User: The target is a bacterial Appr-1-p processing protein: MTPGRATLVELIHRYLGGLLDPFVSLLEVHKLMYFMQEAGEPLRLKYKKAPYGPYAENLRHVLNAIEGHLISGYADGGDAPEKNLQLVPGAIKDATVFLAAHADTSARFNQVTNLVEGFESPFGLELLATVHWVIKYERAASLDEVVKHIYTWNNHKQQFTPRQIGIAINVLSQKGWVEV

The starting design is a 75-residue minibinder: GVEERLKEFLKRFIRKLRENGFSKEESIRRMAIFIELSSPGDPYLYELYVLVKAIKDPELIRRILLEAAKEIYSE

Co-folded model of the target and the binder:
Amino acid sequence: MTPGRATLVELIHRYLGGLLDPFVSLLEVHKLMYFMQEAGEPLRLKYKKAPYGPYAENLRHVLNAIEGHLISGYADGGDAPEKNLQLVPGAIKDATVFLAAHADTSARFNQVTNLVEGFESPFGLELLATVHWVIKYERAASLDEVVKHIYTWNNHKQQFTPRQIGIAINVLSQKGWVEV
Amino acid sequence: GVEERLKEFLKRFIRKLRENGFSKEESIRRMAIFIELSSPGDPYLYELYVLVKAIKDPELIRRILLEAAKEIYSE
């Protein structure tokens, strides 16, 4: 068990506890791990601007290493955003024991789970991660600028209304993830 | 009607949150965000989107949410 593997398993478990659906999409996993790394976890993931928000190709190495042992559904290693993952029985026990012994990782995990409260869907996590990206890495500094950066990203991003973008900005700011 | 359907949807979700250890206030806050983020492109929240769109009254929707939460946490 490594910090990255334990984090991914615990994030999946905690995330599913707030949902009606027992599955998590690959898109959602990418965004959760994005926020873990942004919280300071040294995952060495290489995030880039991609069609569904921030995406790290090298996350596939973690997913491949744990497929069949801690998760299932990753199978062929494809990156379809709707691909559904689930925990292997017993995986959460090992991850929980690991996190109990790693205070810094546990604290970052708690920051992420607090941040994503209410955003636990593919739509919500894409919105939250996309807003975070344009503020932090593209230096958008107002609602209007954030909206312009998001709508310039691609046509898919027009699904996010300015009101919804504003909600994401406020949550990120109030919880200390971005500065106004 | 549409209002009763929304209330029953919200109660199902809030009951799940209560079973997972969320307080009434946490559940209300969580559901308020889900309501604001409902969209036609989200298959898991599509029913919520349809119901919210049909009502078109934010104050009524909030009142229904508070009623749903009160009923679940009074059980």
């Amino acid at each position: 068990m490594t910090p990255g593997r334990a984090t991914l398993v615990e994030l999946i478990h905690r995330y599913l506890g707030g949902l009606l659906d027992p599955f998590v999409s690959l898109l959602e996993v990418h965004k959760l791990m994005y926020f873990m790394q942004e919280a300071g976890e040294p995952l060495r993931l290489k995030y880039k601007k991609a069609p569904y928000g921030p995406y790290a190709e090298n996350l596939r190495h973690v997913l491949n290493a744990i497929e069949g042992h801690l998760i299932s559904g990753y199978a062929d290693g494809g990156d379809a955003p709707e691909k559904n993952l689930q925990l292997v029985p017993g995986a959460i026990k090992d991850a929980t024991v690991f996190l109990a012994a790693h205070a810094d990782t546990s604290a970052r995990f708690n920051q992420v789970t607090n941040l994503v409260e209410g955003f636990e869907s593919p739509f919500g996590l894409e919105l939250l991660a996309t807003v975070h990206w344009v503020i932090k890495y593209e230096r958008a500094a107002s609602l209007d600028e954030v909206v312009k950066h998001i709508y310039t990203w691609n046509n898919h991003k027009q699904q996010f209304t300015p009101r919804q973008i504003g909600i994401a900005i406020n949550v990120l700011s109030q919880k200390g993830w971005v500065e106004v | 009607g549409v209002e009763e359907r929304l209330k029953e949807f919200l109660k199902r979700f809030i009951r799940k949150l209560r079973e997972n250890g969320f307080s009434k206030e946490e559940s209300i806050r969580r559901m308020a965000i889900f309501i604001e983020l409902s969209s036609p492109g989200d298959p898991y929240l599509y029913e919520l989107y349809v119901l919210v769109k049909a009502i078109k009254d934010p104050e009524l929707i909030r009142r229904i949410l508070l009623e749903a939460a009160k009923e679940i946490y009074s059980e």

Where do they meet?

Model: The structures and binding changes here are computed predictions, not observations. The binder's first helix lies against target Arg14 to Leu20. Its second crosses target Glu117 to Phe123 and reaches Arg163, Gln164 and Ile167, while the following loop and third helix add contacts nearby.

User: In the binder's second helix, Ile33 rests on target Gly118 and Phe119. Does I33H damage the interface?

Model: Yes, predicted binding suffers. Histidine keeps Gly118 and hydrogen-bonds to the target's Glu117 backbone, but loses Phe119. The bond probably cannot repay that nonpolar packing.

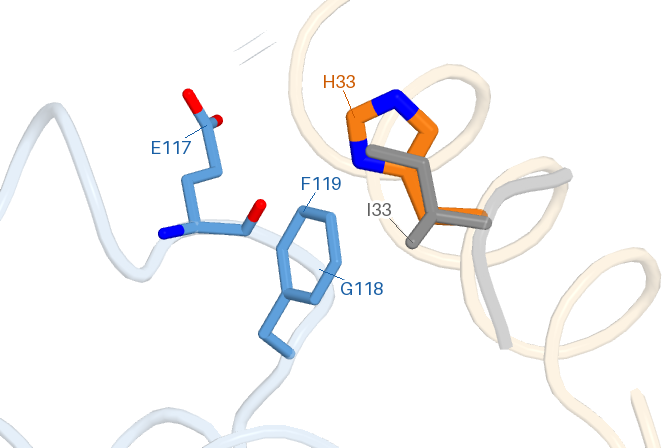
I33H is shown by target Glu117, Gly118 and Phe119, with the old side chain gray, the new orange and target residues blue. Only one of the repeated predictions is pictured each time, with dashes for its possible hydrogen bonds; the discussion ignores those that don't recur across predictions.

User: On the same helix, Arg29 forms a salt bridge with target Glu117. Does R29L strengthen binding?

Model: No, modelled binding weakens. Leucine makes no lasting contact, and several contacts shift elsewhere. Removing a positive charge beside this acidic patch may be the cost.

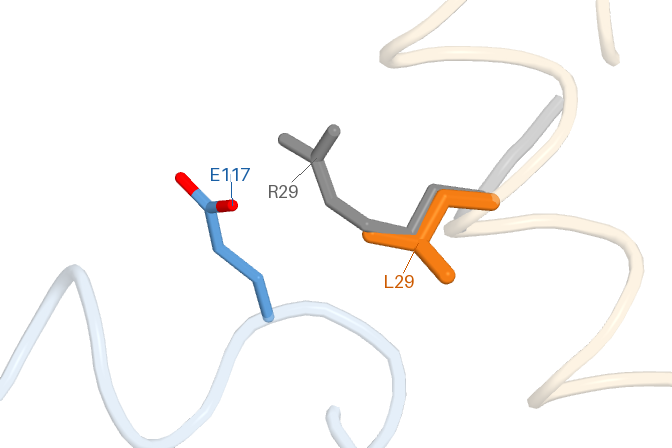
R29L is shown beside target Glu117.

User: Is R29K, at that same bridge to target Glu117, positive, negative or null for affinity?

Model: Null, the predictions suggest, so Arg29 stays. Lysine also lacks a steady contact, which implies that nearby positive charge matters more than the bridge itself.

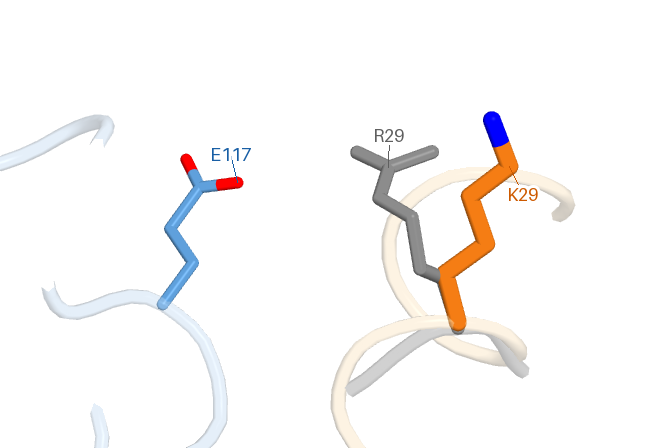
R29K is shown beside target Glu117.

User: Second-helix Glu36 pairs with target Arg163, makes a backbone hydrogen bond to Gln164 and touches Ile167. Does E36I tighten or loosen the complex?

Model: It loosens the modelled complex. No reliable pose emerges, but a branched, nonpolar side chain plausibly suits this partly polar spot poorly.

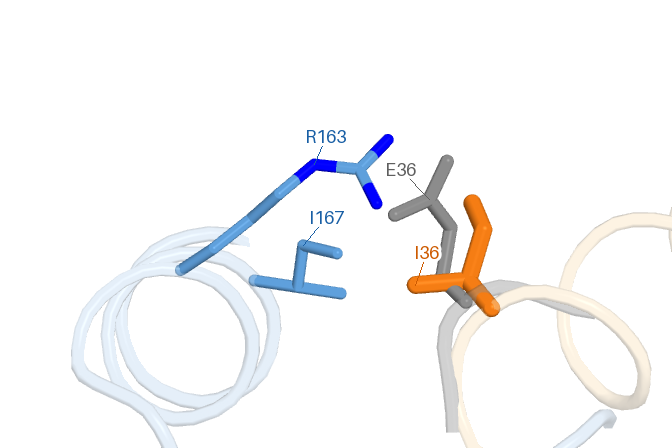
E36I appears with target Arg163 and Ile167.

User: Arg12, in the binder's first helix, only grazes target Leu20. Does R12V harm the interface?

Model: No, binding is expected to hold, though the edit is not kept. Valine has no stable partner, and binder Asp42 and Tyr44 shed contacts without evident cost. Position 12 seems peripheral.

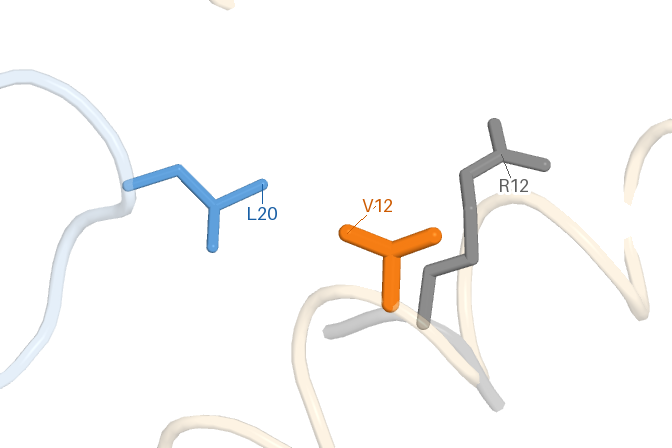
R12V appears with target Leu20.

User: Binder Ile33 covers target Gly118 and Phe119; Leu37, a turn along, meets target Phe119, Phe123 and Gln164; and third-helix Leu45 brushes target Ser121. Does I33Q+L37A+L45N strengthen binding?

Model: No, predicted binding is far weaker, and the mutant cannot be placed with confidence. Stripping hydrophobic cover from the target's phenylalanines is a likely cause, though no single edit can be blamed.

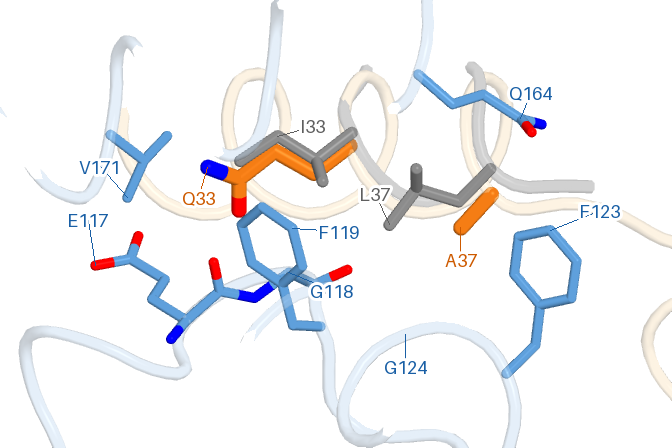
L37A and I33Q are laid onto the earlier pose, by target residues including Phe119, Phe123 and Gln164.

User: Second-helix Arg30 lies against target Glu117 and forms a salt bridge with Glu120. How does R30E rate for affinity?

Model: Strongly negative in the predictions, with no dependable pose. A carboxylate here probably repels both target glutamates.

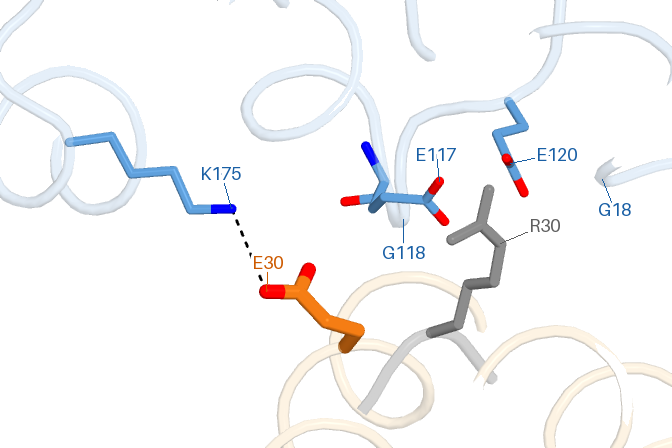
R30E is shown among target residues including Glu117, Gly118 and Glu120.

User: Asp42, in the binder's loop, hydrogen-bonds to target Ser121 and touches Phe123. Does D42S tighten or loosen the complex?

Model: It tightens the modelled complex, and this mutant becomes the running best. Serine makes no steady contact, and binder Tyr44 loses target Pro122, so contacts do not explain the gain. Shedding negative charge near an acidic surface may help.

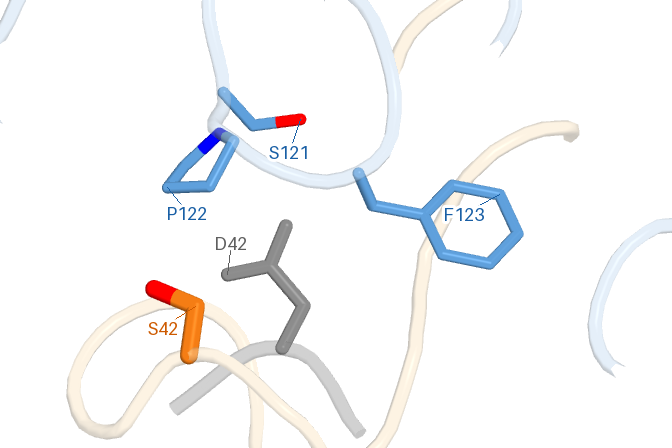
D42S appears with target Ser121, Pro122 and Phe123.

User: With Ser42 in place, binder Ile33 still rests on target Gly118 and Phe119. Does I33S damage the interface?

Model: Yes, computed binding suffers. Serine touches Gly118 and hydrogen-bonds to its backbone but, like histidine, loses Phe119. Covering that ring again seems worth more than a hydrogen bond.

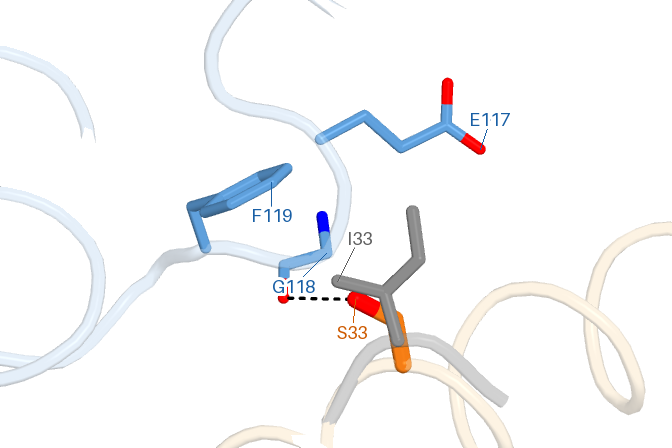
I33S appears with target Glu117, Gly118 and Phe119.

User: First-helix Phe13 now skims target Leu20, while binder Arg29 pairs with target Glu117 and binder Ile33 covers target Gly118 and Phe119. Does F13L+R29K+I33R strengthen binding?

Model: No, predicted binding weakens. Leu13 settles against target Leu20, and Arg33 keeps isoleucine's partners while adding target Ile167. However, Lys29 makes no bridge, and binder Lys16 loses its hydrogen bond to the target's Leu19 backbone. Those losses may contribute, but the edits' effects cannot be separated.

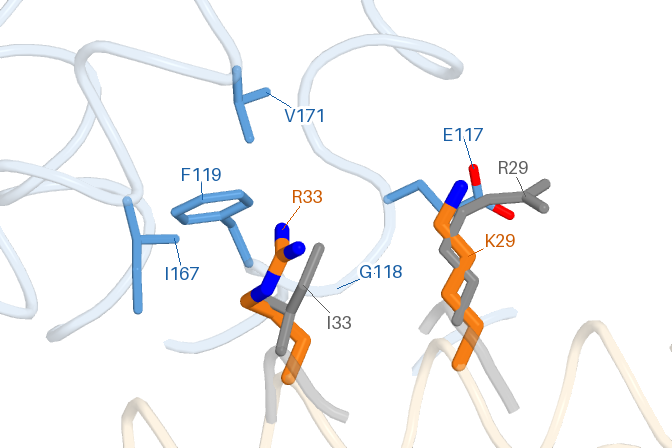
I33R and R29K are shown with target Glu117, Gly118, Phe119, Ile167 and Val171.

User: Gly41, in the binder's loop, has no regular target partner. Is G41S positive, negative or null?

Model: Null, by prediction, so Gly41 stays. Serine only brushes target Phe123 and Gln159, probably too lightly to matter.

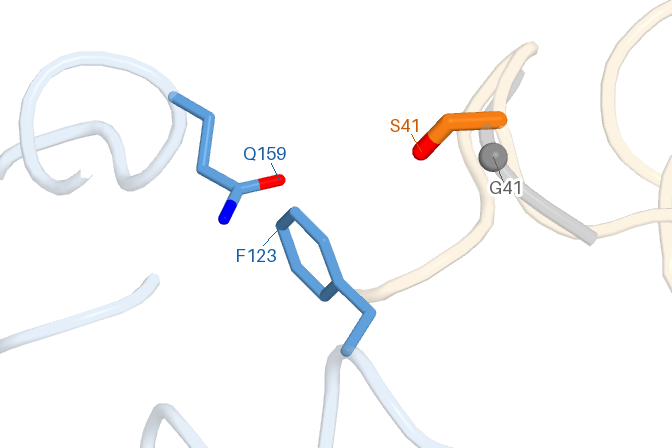
G41S appears with target Phe123 and Gln159.

User: Binder Glu36 still engages target Arg163, Gln164 and Ile167. Does E36D tighten or loosen the complex?

Model: It loosens the modelled complex. Aspartate keeps all those partners, salt bridge included, so the contacts offer no clear explanation. Taken with E36I, this suggests that glutamate's length matters along with its polarity.

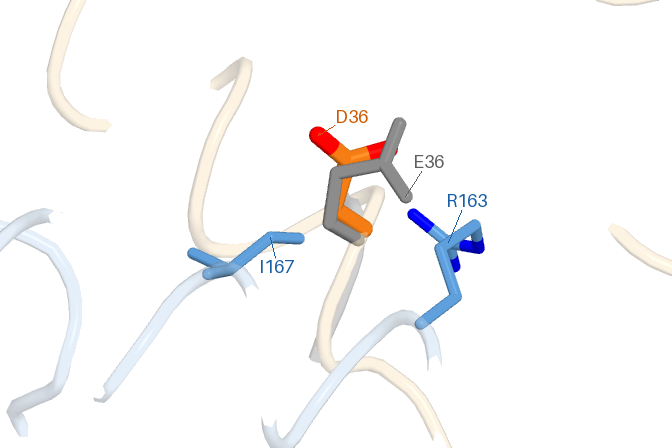
E36D appears with target Arg163 and Ile167.

User: Binder Ile33 meets target Gly118 and Phe119, its neighbour Phe34 meets target Gly118 and Glu120, and third-helix Tyr44 meets target Asp21. Does I33R+F34Y+Y44E damage the interface?

Model: No, predicted binding benefits, and all three edits join the running best. Arg33 retains its predecessor's packing and reaches target Ile167, while Tyr34 adds a hydrogen bond to target Glu120. Glu44 lies against target Leu19 and Leu20 and hydrogen-bonds to the Leu20 and Asp21 backbone, despite Asp21's like charge.

These gains apparently outweigh losses elsewhere, including binder Glu36's salt bridge and Leu37's contact with target Phe123. No edit earns the credit alone, and I33R also appears in a mutant predicted to be weaker.

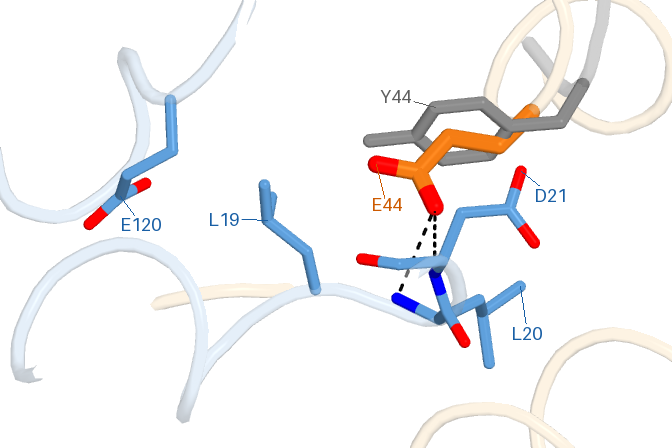
Y44E is shown with target Leu19, Leu20, Asp21 and Glu120.

User: Leu17, in the binder's first helix, presses on target Gly18. Does L17A strengthen binding?

Model: Yes, modelled binding strengthens, making this the running best. Alanine only grazes target Gly17 and Gly18, and binder Phe22 loses Gly18. However, binder Glu26 gains a salt bridge to target Arg14, and binder Arg30 gains contact with target Glu117. A smaller side chain may let the helices settle more favorably.

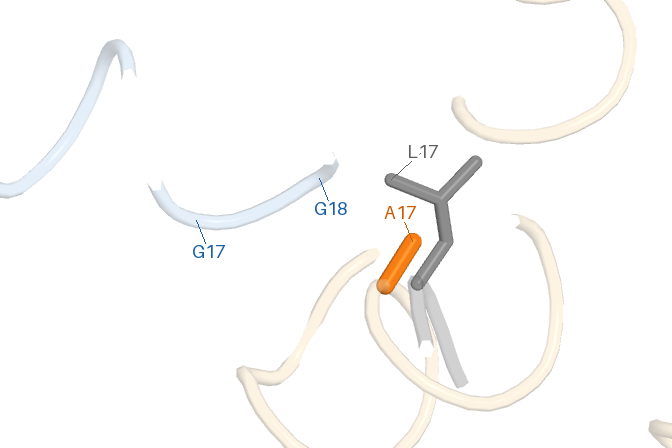
L17A appears with target Gly17 and Gly18.

User: Binder Arg30 touches target Gly18 and Glu117 and pairs with Glu120. Binder Tyr34 engages target Gly118 and Glu120, and binder Ser42 skims target Ser121 and Pro122. How does R30F+Y34P+S42W rate?

Model: Strongly negative for predicted affinity, and the binder sits differently. Phe30 meets target Gly118, Phe119, Phe123 and Gly124, Pro34 hardly reaches target Glu120, and Trp42 lands among target residues including Tyr15, Leu32 and Val116. Losing the polar bonds to Glu120 and putting proline in a helix probably both hurt, though neither is isolated.

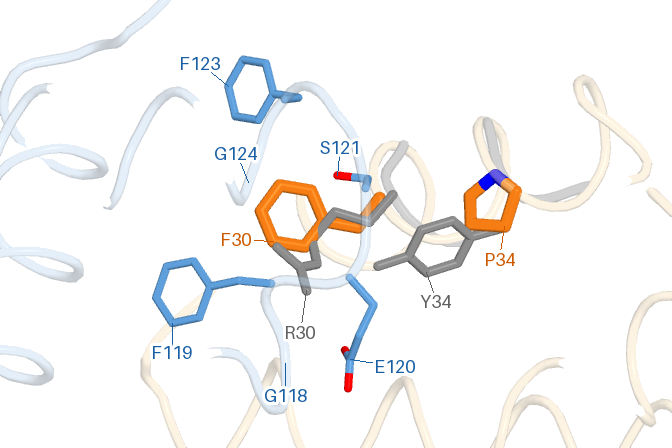
R30F and Y34P are shown by target Gly118 to Ser121, Phe123 and Gly124, with the old binder laid onto the new pose.

User: Which design is best overall?

Model: The one carrying L17A+I33R+F34Y+D42S+Y44E, which has a confidently modelled interface and is predicted to bind far better than the start: GVEERLKEFLKRFIRKARENGFSKEESIRRMARYIELSSPGSPELYELYVLVKAIKDPELIRRILLEAAKEIYSE

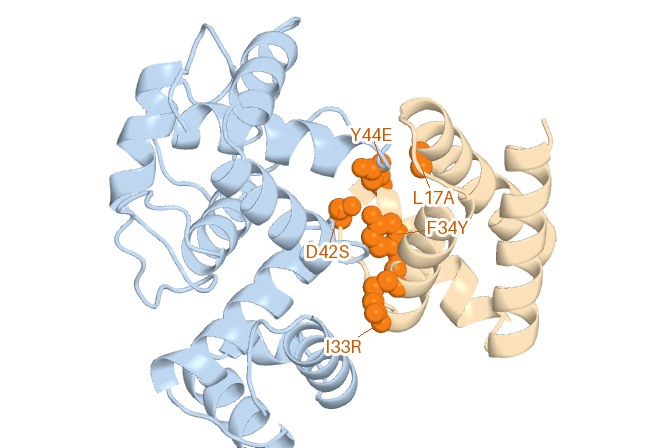
The final complex shows the target in pale blue and the binder in pale orange, with changed side chains as orange spheres.

User: What does this target want from a binder?

Model: The predictions favor an interface carried by the second helix, with positive side chains at 29 and 30 facing target Glu117 and Glu120. Binder positions 33 and 37 appear to need enough nonpolar reach to cover target Phe119, which arginine's long stem can supply at 33. Glutamate is preferred at 36.

Around that core, they favor small residues at binder positions 17 and 42, with Phe13 and Lys16 resting on target Leu20. Binder Tyr34 and Glu44 supply hydrogen bonds, though they are supported only as a set with Arg33. The predictions argue against negative charge at 30, leucine at 29, histidine or serine at 33, isoleucine or aspartate at 36 and, less certainly, proline within the second helix.